# Side chains at the interface of a minibinder and a 2OG-Fe(II) oxygenase

How can a small helical protein cover a surface that mixes greasy side chains with charges and exposed backbone? Burying nonpolar groups is generally favorable, while burying polar ones costs them their bonds to water. The target here, a 2OG-Fe(II) oxygenase, poses this problem across its N-terminal helix, several loops and its C-terminal tail.

Target sequence: MIDTGEFITDYLTKGHFRFDASEVLSKFDIAAFGTIKKTDATFSTEDPEERYEAYTPAQRVLLKQLSADISETYFKELNHELRFNDMWASANPYTYTWHNDTLRCWPGFNSNVNCYFDDMDPSIGGSLQMHPTVEDYDSIMDDSPLITETFPRKFDIIVINQNSNWLHRVRHTEYKRTMLAFAAGFFDFNPVI

Starting binder, 85 residues: PEEVTPEEFEQIFQKIEEEAPKTETNEDFVKVFAKYYVKHKERLGRDGRSIIIVGLLIAVQLILVEGFTFEEALEEVRRRIDALN

Backbone model:
């Protein structure tokens, strides 16, 4: 179970919340997905429901079970929903530009829940960086004190704030890492005012 | 547990308005909201929970990006909450 106060604090002041999810992720049968490249990059811009339906029935059972286990183990005290978004294993050939990922397929979904199956560190690269949004994304200096950074550890979950007030990027890495993303609605975090 | 009345919600939010500006760091400012959210969430209803968290989202944006003081950010949040009526 995550600490809700710590989640709220980090989600809002750092743009992300990271925790050890090894209790759930270490039991996930990643080998059932072969090389993990069956959802290749050609589907990254398509409907997440279509990506999900491209898996075999047995694989889809595993993905639904993983979603249910994450939800029940870590987020059951929050008003939330998880939906499979994507799975991949790849290097990151360049540092992405600052951006926010719109979750247009599901109104009210405001976060990614990223599951990591490899250890990263500064010698490998591939950190996640967050910054509050600004009018001109190119004005963000690499040494901005508002940047937060984390290196995922094997079996970490990182919740990424995708509300329009947070930007993120992934730093360059030549290491091919396996990760799996759910889109998340943390519905108490949606504007009603 | 029975959902808070509008008067009870106002009392909760006034505690946030009293305590949050007295903190020293952005993290401690946010923790005041988080404390009252966690303490009361079973009784707040969807609207009460959302007002606290969305108000905090607005305040954090004002503080981090617009350079508002804690007091200024809370005043703007209060203004927006009052404008909902």
């Amino acid at each position: 179970m995550i600490d809700t106060g710590e989640f709220i604090t980090d989600y809002l002041t750092k743009g992300h919340f990271r925790f050890d999810a090894s209790e759930v992720l270490s039991k996930f049968d990643i080998a059932a997905f072969g090389t993990i490249k069956k959802t290749d990059a050609t589907f990254s811009t398509e409907d997440p429901e279509e990506r999900y339906e491209a898996y075999t029935p047995a694989q889809r059972v595993l993905l639904k079970q993983l979603s249910a286990d994450i939800s029940e183990t870590y987020f059951k005290e929050l008003n939330h929903e998880l939906r499979f978004n994507d799975m991949w294993a790849s290097a990151n050939p360049y540092t992405y530009t600052w951006h926010n990922d719109t979750l247009r397929c599901w109104p009210g979904f405001n976060s990614n829940v990223n599951c990591y199956f490899d250890d990263m560190d500064p010698s490998i690269g591939g950190s996640l960086q967050m910054h509050p949004t600004v009018e001109d994304y190119d004005s963000i200096m690499d040494d901005s004190p508002l940047i937060t950074e984390t290196f995922p550890r094997k079996f970490d979950i990182i919740v990424i704030n995708q509300n329009s007030n947070w930007l993120h990027r992934v730093r360059h890495t030549e290491y091919k890492r396996t990760m799996l993303a759910f889109a998340a609605g943390f519905f108490d975090f949606n504007p009603v005012i | 547990p029975e959902e808070v009345t509008p008067e009870e919600f106002e009392q909760i939010f006034q505690k946030i308005e009293e305590e949050a500006p007295k903190t020293e760091t952005n993290e401690d400012f946010v923790k005041v909201f988080a404390k009252y959210y966690v303490k009361h969430k079973e009784r707040l209803g969807r609207d009460g929970r959302s007002i606290i968290i969305v108000g905090l989202l607005i305040a954090v944006q004002l503080i981090l990006v617009e350079g508002f003081t804690f007091e200024e950010a809370l005043e703007e949040v209060r203004r927006r909450i009052d404008a909902l009526n």

All structures and binding outcomes here are computed predictions, with no affinity measurements behind them. Each variant is made from the best design so far, called the incumbent, and is compared with it.

## The target's N-terminal helix and the flanks of the site

Binder Glu27 lies against target Thr9, and binder Ile53 sits against target Ile8 and Phe189. What follows from E27Q/I53Y?

Prediction: The variant is predicted to bind worse than the starting design, and its placement on the target is uncertain. Tyrosine may be too bulky for the space at position 53, but its effect cannot be separated from the loss of charge at position 27.

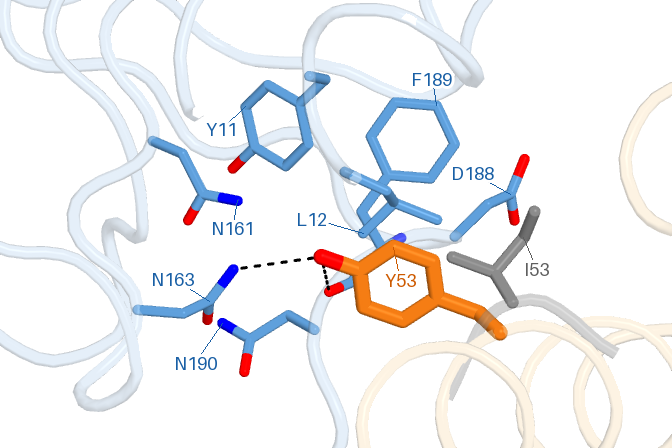
I53Y, with the old side chain in gray, the new one in orange and target residues, including Leu12, Asp188 and Phe189, in blue. In every panel, a dashed line is a polar contact in that particular model; the discussion ignores those that don't recur across predictions.

Val38, in binder helix 2, touches target Thr4. How does V38T, which exchanges a methyl group for a hydroxyl, fare?

Prediction: Predicted affinity falls sharply, and no reliable model of the complex emerges. Since the side chains are similar in size, polarity is a plausible cause, though there are no contacts to confirm it.

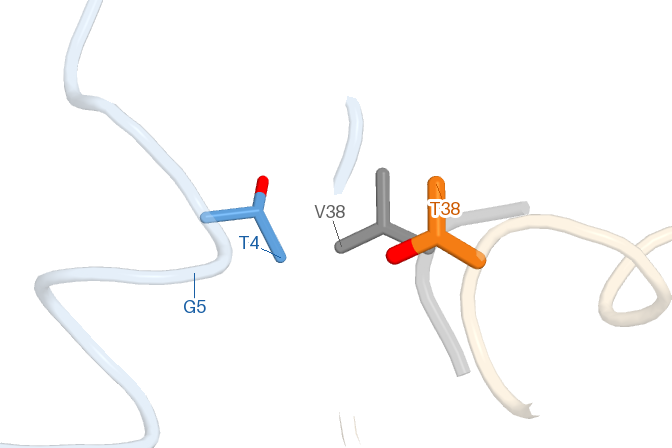
V38T beside target Thr4 and Gly5.

Arg49 in binder helix 3 forms a salt bridge with target Asp188, while Leu84 in helix 4 meets target Ile193. What does R49K/L84F do?

Prediction: The pair is computed to be unfavorable, leaving the binding geometry unresolved. Lysine keeps the charge with less reach, and phenylalanine stays nonpolar with more bulk. Either difference could be responsible.

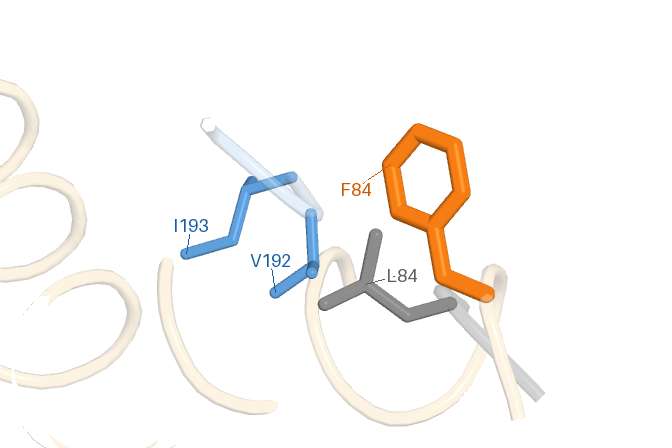
L84F with target Val192 and Ile193.

Suppose binder Arg49, the partner of target Asp188, changes alone. What is expected of R49Y?

Prediction: This replacement is predicted to impair binding. The tyrosine rests on target Phe187 and hydrogen bonds to its backbone, but the salt bridge is gone. Binder Leu64 also leaves target Pro132, and binder Glu27 approaches the like charge of target Asp10. The new contacts probably fail to repay these costs.

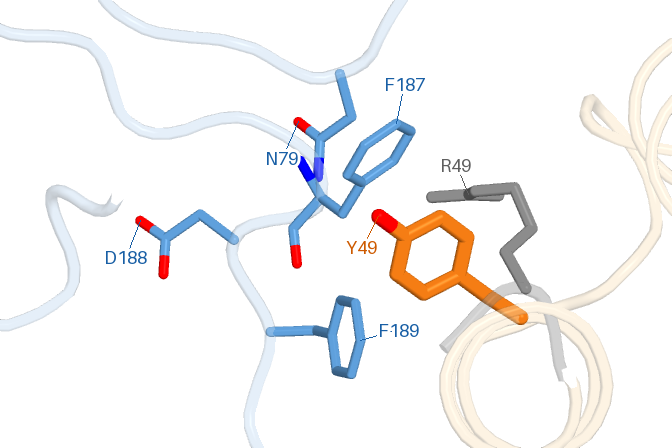
R49Y near target Phe187, Asp188 and Phe189.

At the far end of helix 3, binder Val65 contacts target Pro132. How does V65Y compare?

Prediction: Predicted affinity falls, and the binder cannot be placed with confidence. A large phenolic ring may not fit where the compact valine does. The starting design remains the incumbent.

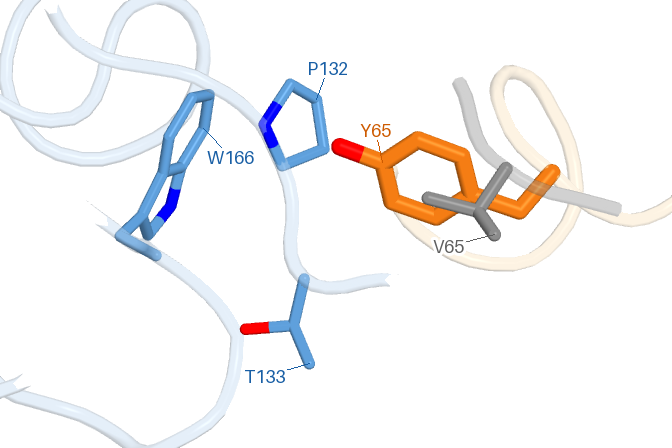
V65Y with target Pro132, Thr133 and Trp166.

## The target's loops and the helices facing them

Midway along helix 3, binder Leu57 makes a nonpolar contact with target Leu12. What happens with L57R?

Prediction: The variant is predicted to bind far better and becomes the incumbent. The arginine hydrogen bonds to the backbone of target Pro107 and Gly108 and lies against target Asn163. Elsewhere, binder Ile53 gains target Phe109 and binder Ser50 bonds to the backbone of target Val192, although binder Tyr37 loses target Ile8. Arginine's length and hydrogen bond donors probably let it engage polar groups that leucine cannot.

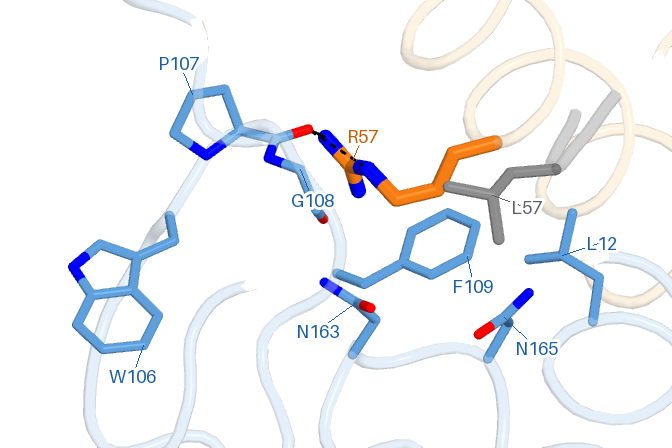
L57R among target Leu12, Pro107, Gly108 and Asn163.

In this incumbent, binder Glu27 touches target Thr9 and binder Arg46 leans on target Phe189. What is the effect of E27I/R46Y?

Prediction: Together they are computed to be strongly unfavorable, and no dependable arrangement of the complex is found. Both remove a flexible, charged side chain, but which matters more is unknown.

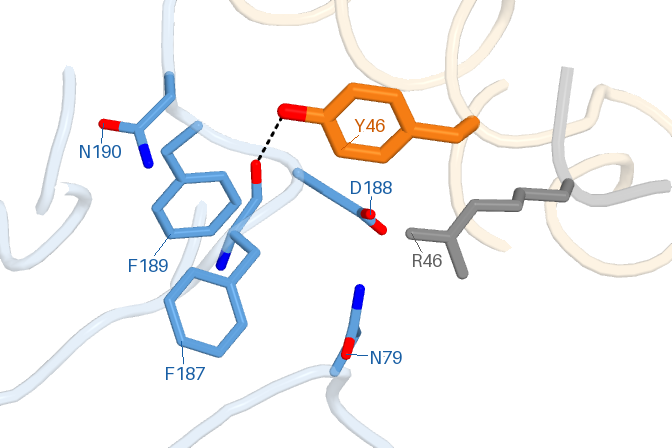
R46Y near target Phe187, Phe189 and Asn190.

Binder Val54, in helix 3, touches Ile193 at the tip of the target's tail. Where does V54F lead?

Prediction: Predicted affinity rises, so Phe54 joins Arg57 in the incumbent. The ring contacts target Gly108, Phe109, Phe189 and Pro191. It seems to engage the loop and tail more fully than valine does, which need not mean that bulk itself is required.

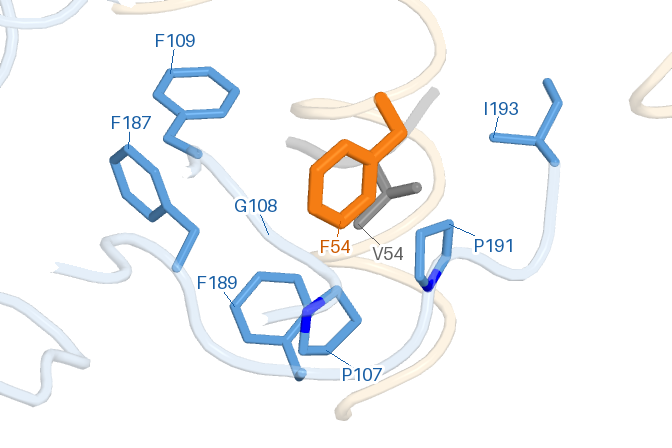
V54F among target Gly108, Phe109, Phe189 and Pro191.

One helical turn away, binder Ser50 sits against target Val192 and hydrogen bonds to the backbone of target Asn190 and Val192. How does S50R fare?

Prediction: It is predicted to bind worse. The arginine finds no lasting partner, and binder Ile51 loses its contact with target Val192. A long, charged side chain may be hard to accommodate so close to the tail.

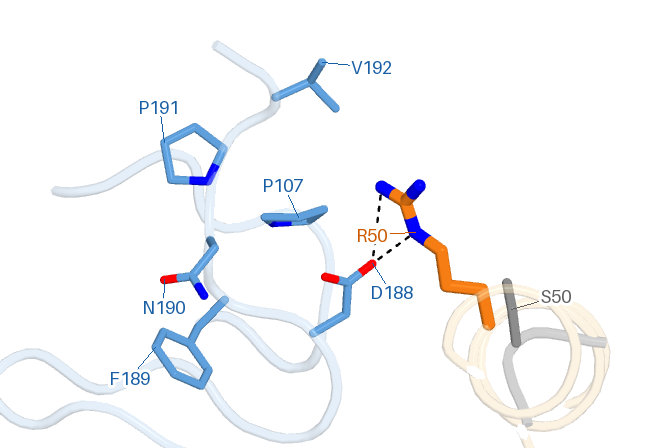
S50R beside target Asn190, Pro191 and Val192.

Binder Arg57 now touches target Leu12 and hydrogen bonds to target Asn163 and the backbone of target Gly108. What does R57I do?

Prediction: The replacement is predicted to impair binding severely. Isoleucine keeps only the Leu12 contact, and binder Ile53 and Phe54 both lose target Phe109. A regained salt bridge between binder Arg49 and target Asp188 does not compensate. Like leucine, isoleucine apparently lacks the polar reach that suits this position, and Arg57 stays.

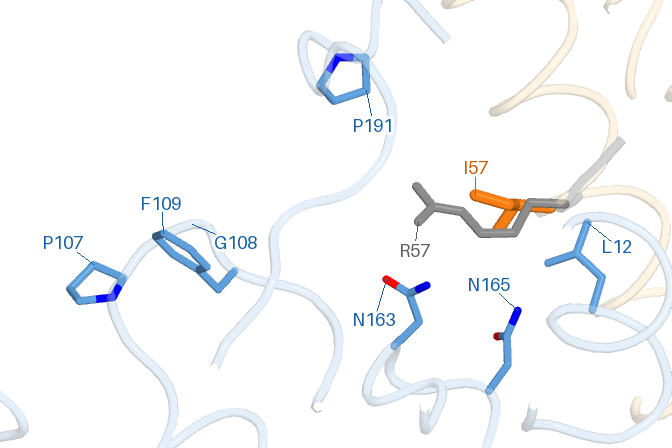
R57I with target Leu12, Gly108, Phe109 and Asn163.

Val30 in binder helix 2 meets target Ile8, Thr9 and Thr13, while binder Phe54 lies among target Gly108, Phe109, Phe189 and Pro191. What follows from V30A/F54S?

Prediction: The pair is predicted to improve binding, and both replacements pass into the incumbent. Binder Ala30 retains only target Thr9. Binder Ser54 hydrogen bonds to the backbone of target Asn190 and Val192 and touches Ile193, while binder Ser50 gives up its bond to Val192. In helix 2, Ala34 gains target Gly5, and Tyr37 regains target Ile8 and a hydrogen bond to target Asp188. Serine may engage the tail through polar bonds in place of ring packing, and alanine may let helix 2 settle differently, but neither is tested alone.

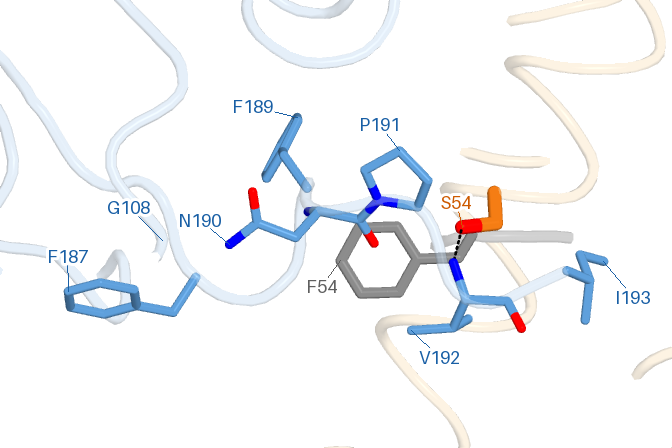
F54S beside target Asn190, Pro191, Val192 and Ile193.

## Along the face of helix 3

Binder Ile53 contacts target Ile8 and Phe189, and binder Ile58 contacts target Ile193. How does I53M/I58V compare?

Prediction: Predicted affinity is about the same, so the incumbent stands. Both new side chains keep their predecessors' partners, although binder Arg57 slips off target Leu12. These positions appear to tolerate modest changes in nonpolar shape.

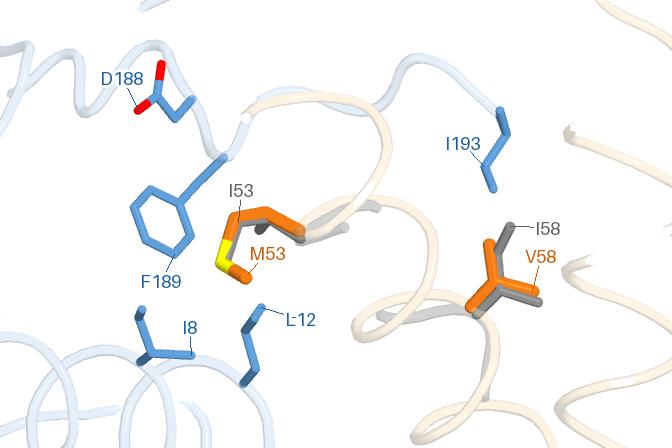
I53M and I58V with target Ile8, Phe189 and Ile193.

Binder Ser50 now bonds to the backbone of target Asp188 and still touches target Val192. What is expected of S50Y?

Prediction: The replacement is computed to be roughly neutral and is not kept. Tyrosine bonds to the backbone of target Phe187 and spreads over Phe187, Asp188 and Val192. The contacts do not explain why this wider coverage brings no gain, but size alone now seems an unlikely explanation for the S50R result.

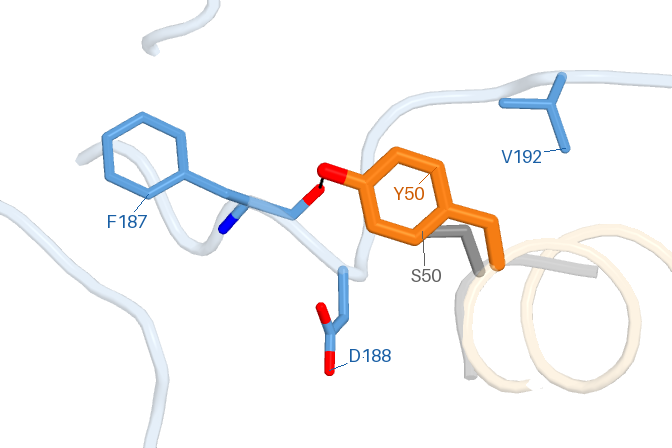
S50Y with target Phe187, Asp188 and Val192.

Binder Ile51 only grazes target Val192 and Ile193. What does I51F do?

Prediction: Predicted binding hardly changes, and Ile51 stays. The ring makes fuller contact with both target residues, but extra packing on a possibly mobile chain end may be worth little.

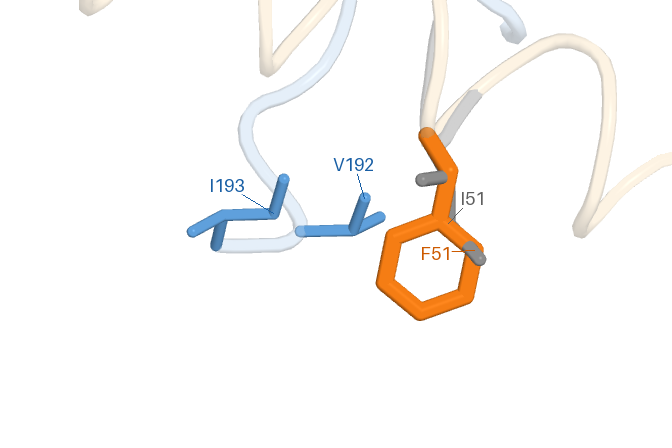
I51F next to target Val192 and Ile193.

Binder Val60 rests on Thr13 in the target's N-terminal helix. How does V60I fare?

Prediction: The variant is predicted to bind about as well as the incumbent, which is retained. Isoleucine touches the same threonine, and its extra carbon apparently finds nothing further to cover.

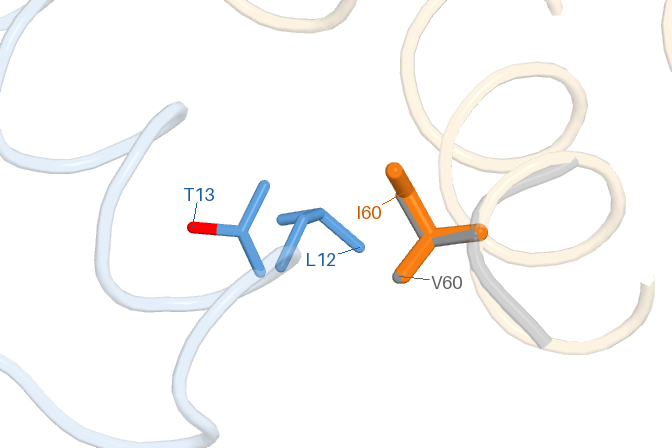
V60I beside target Leu12 and Thr13.

Binder Ser50 bonds to the backbone of target Asp188 and touches Val192, while binder Ile58 meets target Ile193. What happens with S50A/I58V?

Prediction: Predicted affinity holds level, and neither replacement is carried forward. Alanine loses the hydrogen bond but stays against target Val192, and valine stays against target Ile193. The hydroxyl at position 50 therefore looks dispensable in this design.

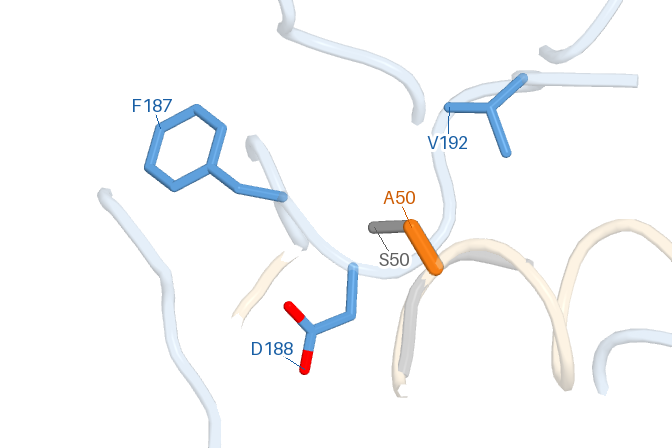
S50A near target Phe187, Asp188 and Val192.

Binder Ile53 occupies the patch formed by target Ile8 and Phe189. What is the effect of I53K?

Prediction: Lysine is computed to be unfavorable. It keeps both contacts and adds a hydrogen bond to the backbone of target Asp188. However, binder Tyr37 loses its bond to that aspartate, binder Arg49 no longer packs against it, and binder Glu27 leaves target Thr9. A charge in this nonpolar patch probably costs hydration and disturbs its neighbors.

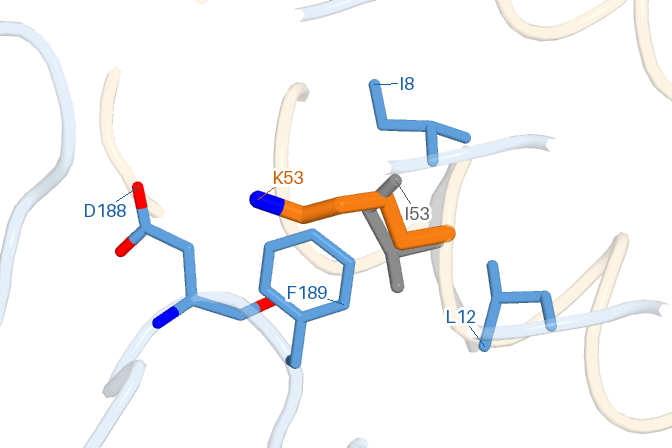
I53K among target Ile8, Leu12, Asp188 and Phe189.

Binder Gln61 hydrogen bonds to the backbone of target Thr133, in a loop. Where does Q61F lead?

Prediction: Binding is predicted to be essentially unchanged, so Gln61 remains. The ring lies against target Thr133 and Asn165, and this packing may roughly offset the lost hydrogen bond.

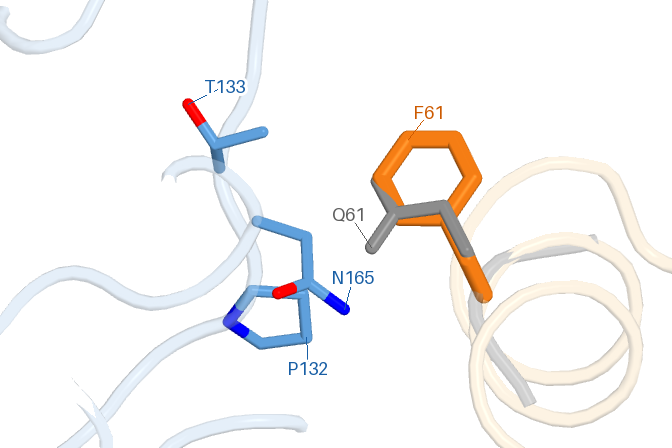
Q61F with target Pro132, Thr133 and Asn165.

## The whole interface

The best design overall carries V30A/V54S/L57R. It is predicted to bind far better than the starting design, and its interface is modelled with confidence.

Final sequence: PEEVTPEEFEQIFQKIEEEAPKTETNEDFAKVFAKYYVKHKERLGRDGRSIIISGLRIAVQLILVEGFTFEEALEEVRRRIDALN

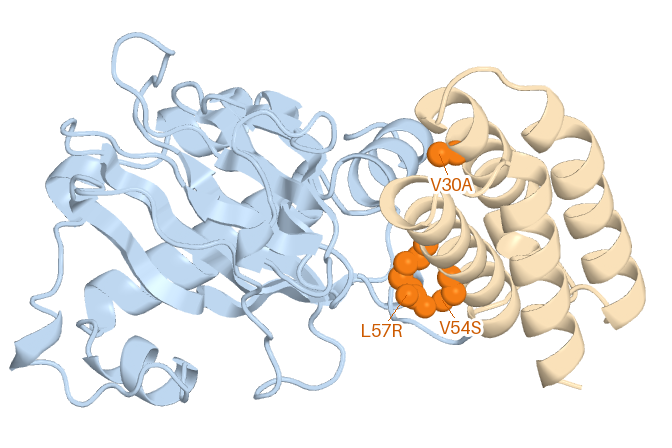
The whole final complex, with the target in pale blue, the binder in pale orange and the side chains that differ from the start as orange spheres.

The predictions most clearly favor arginine at binder position 57, far ahead of leucine or isoleucine. Its partners vary between models: in the final complex it lies against target Leu12, Asn165 and Pro191 and bonds to the backbone of target Ile193. The preference thus seems to be for a long hydrogen bond donor more than for any particular bond. At position 54, phenylalanine ranks above valine, and serine bonded to the tail's backbone ranks higher still when paired with Ala30.

Around this center, the predictions favor moderately sized nonpolar side chains: binder Val38 on target Thr4, isoleucine or possibly methionine at 53 on target Ile8 and Phe189, and binder Val65 on target Pro132. They also favor keeping binder Arg49, which joins binder Tyr37 at target Asp188. Binder positions 50, 51, 58, 60 and 61 accept the uncharged alternatives tried, without a predicted gain.

The predictions disfavor threonine at 38, tyrosine at 49 or 65, and a positive charge at 50 or 53. They also disfavor E27Q/I53Y, R49K/L84F and E27I/R46Y, though each of these can be judged only as a pair.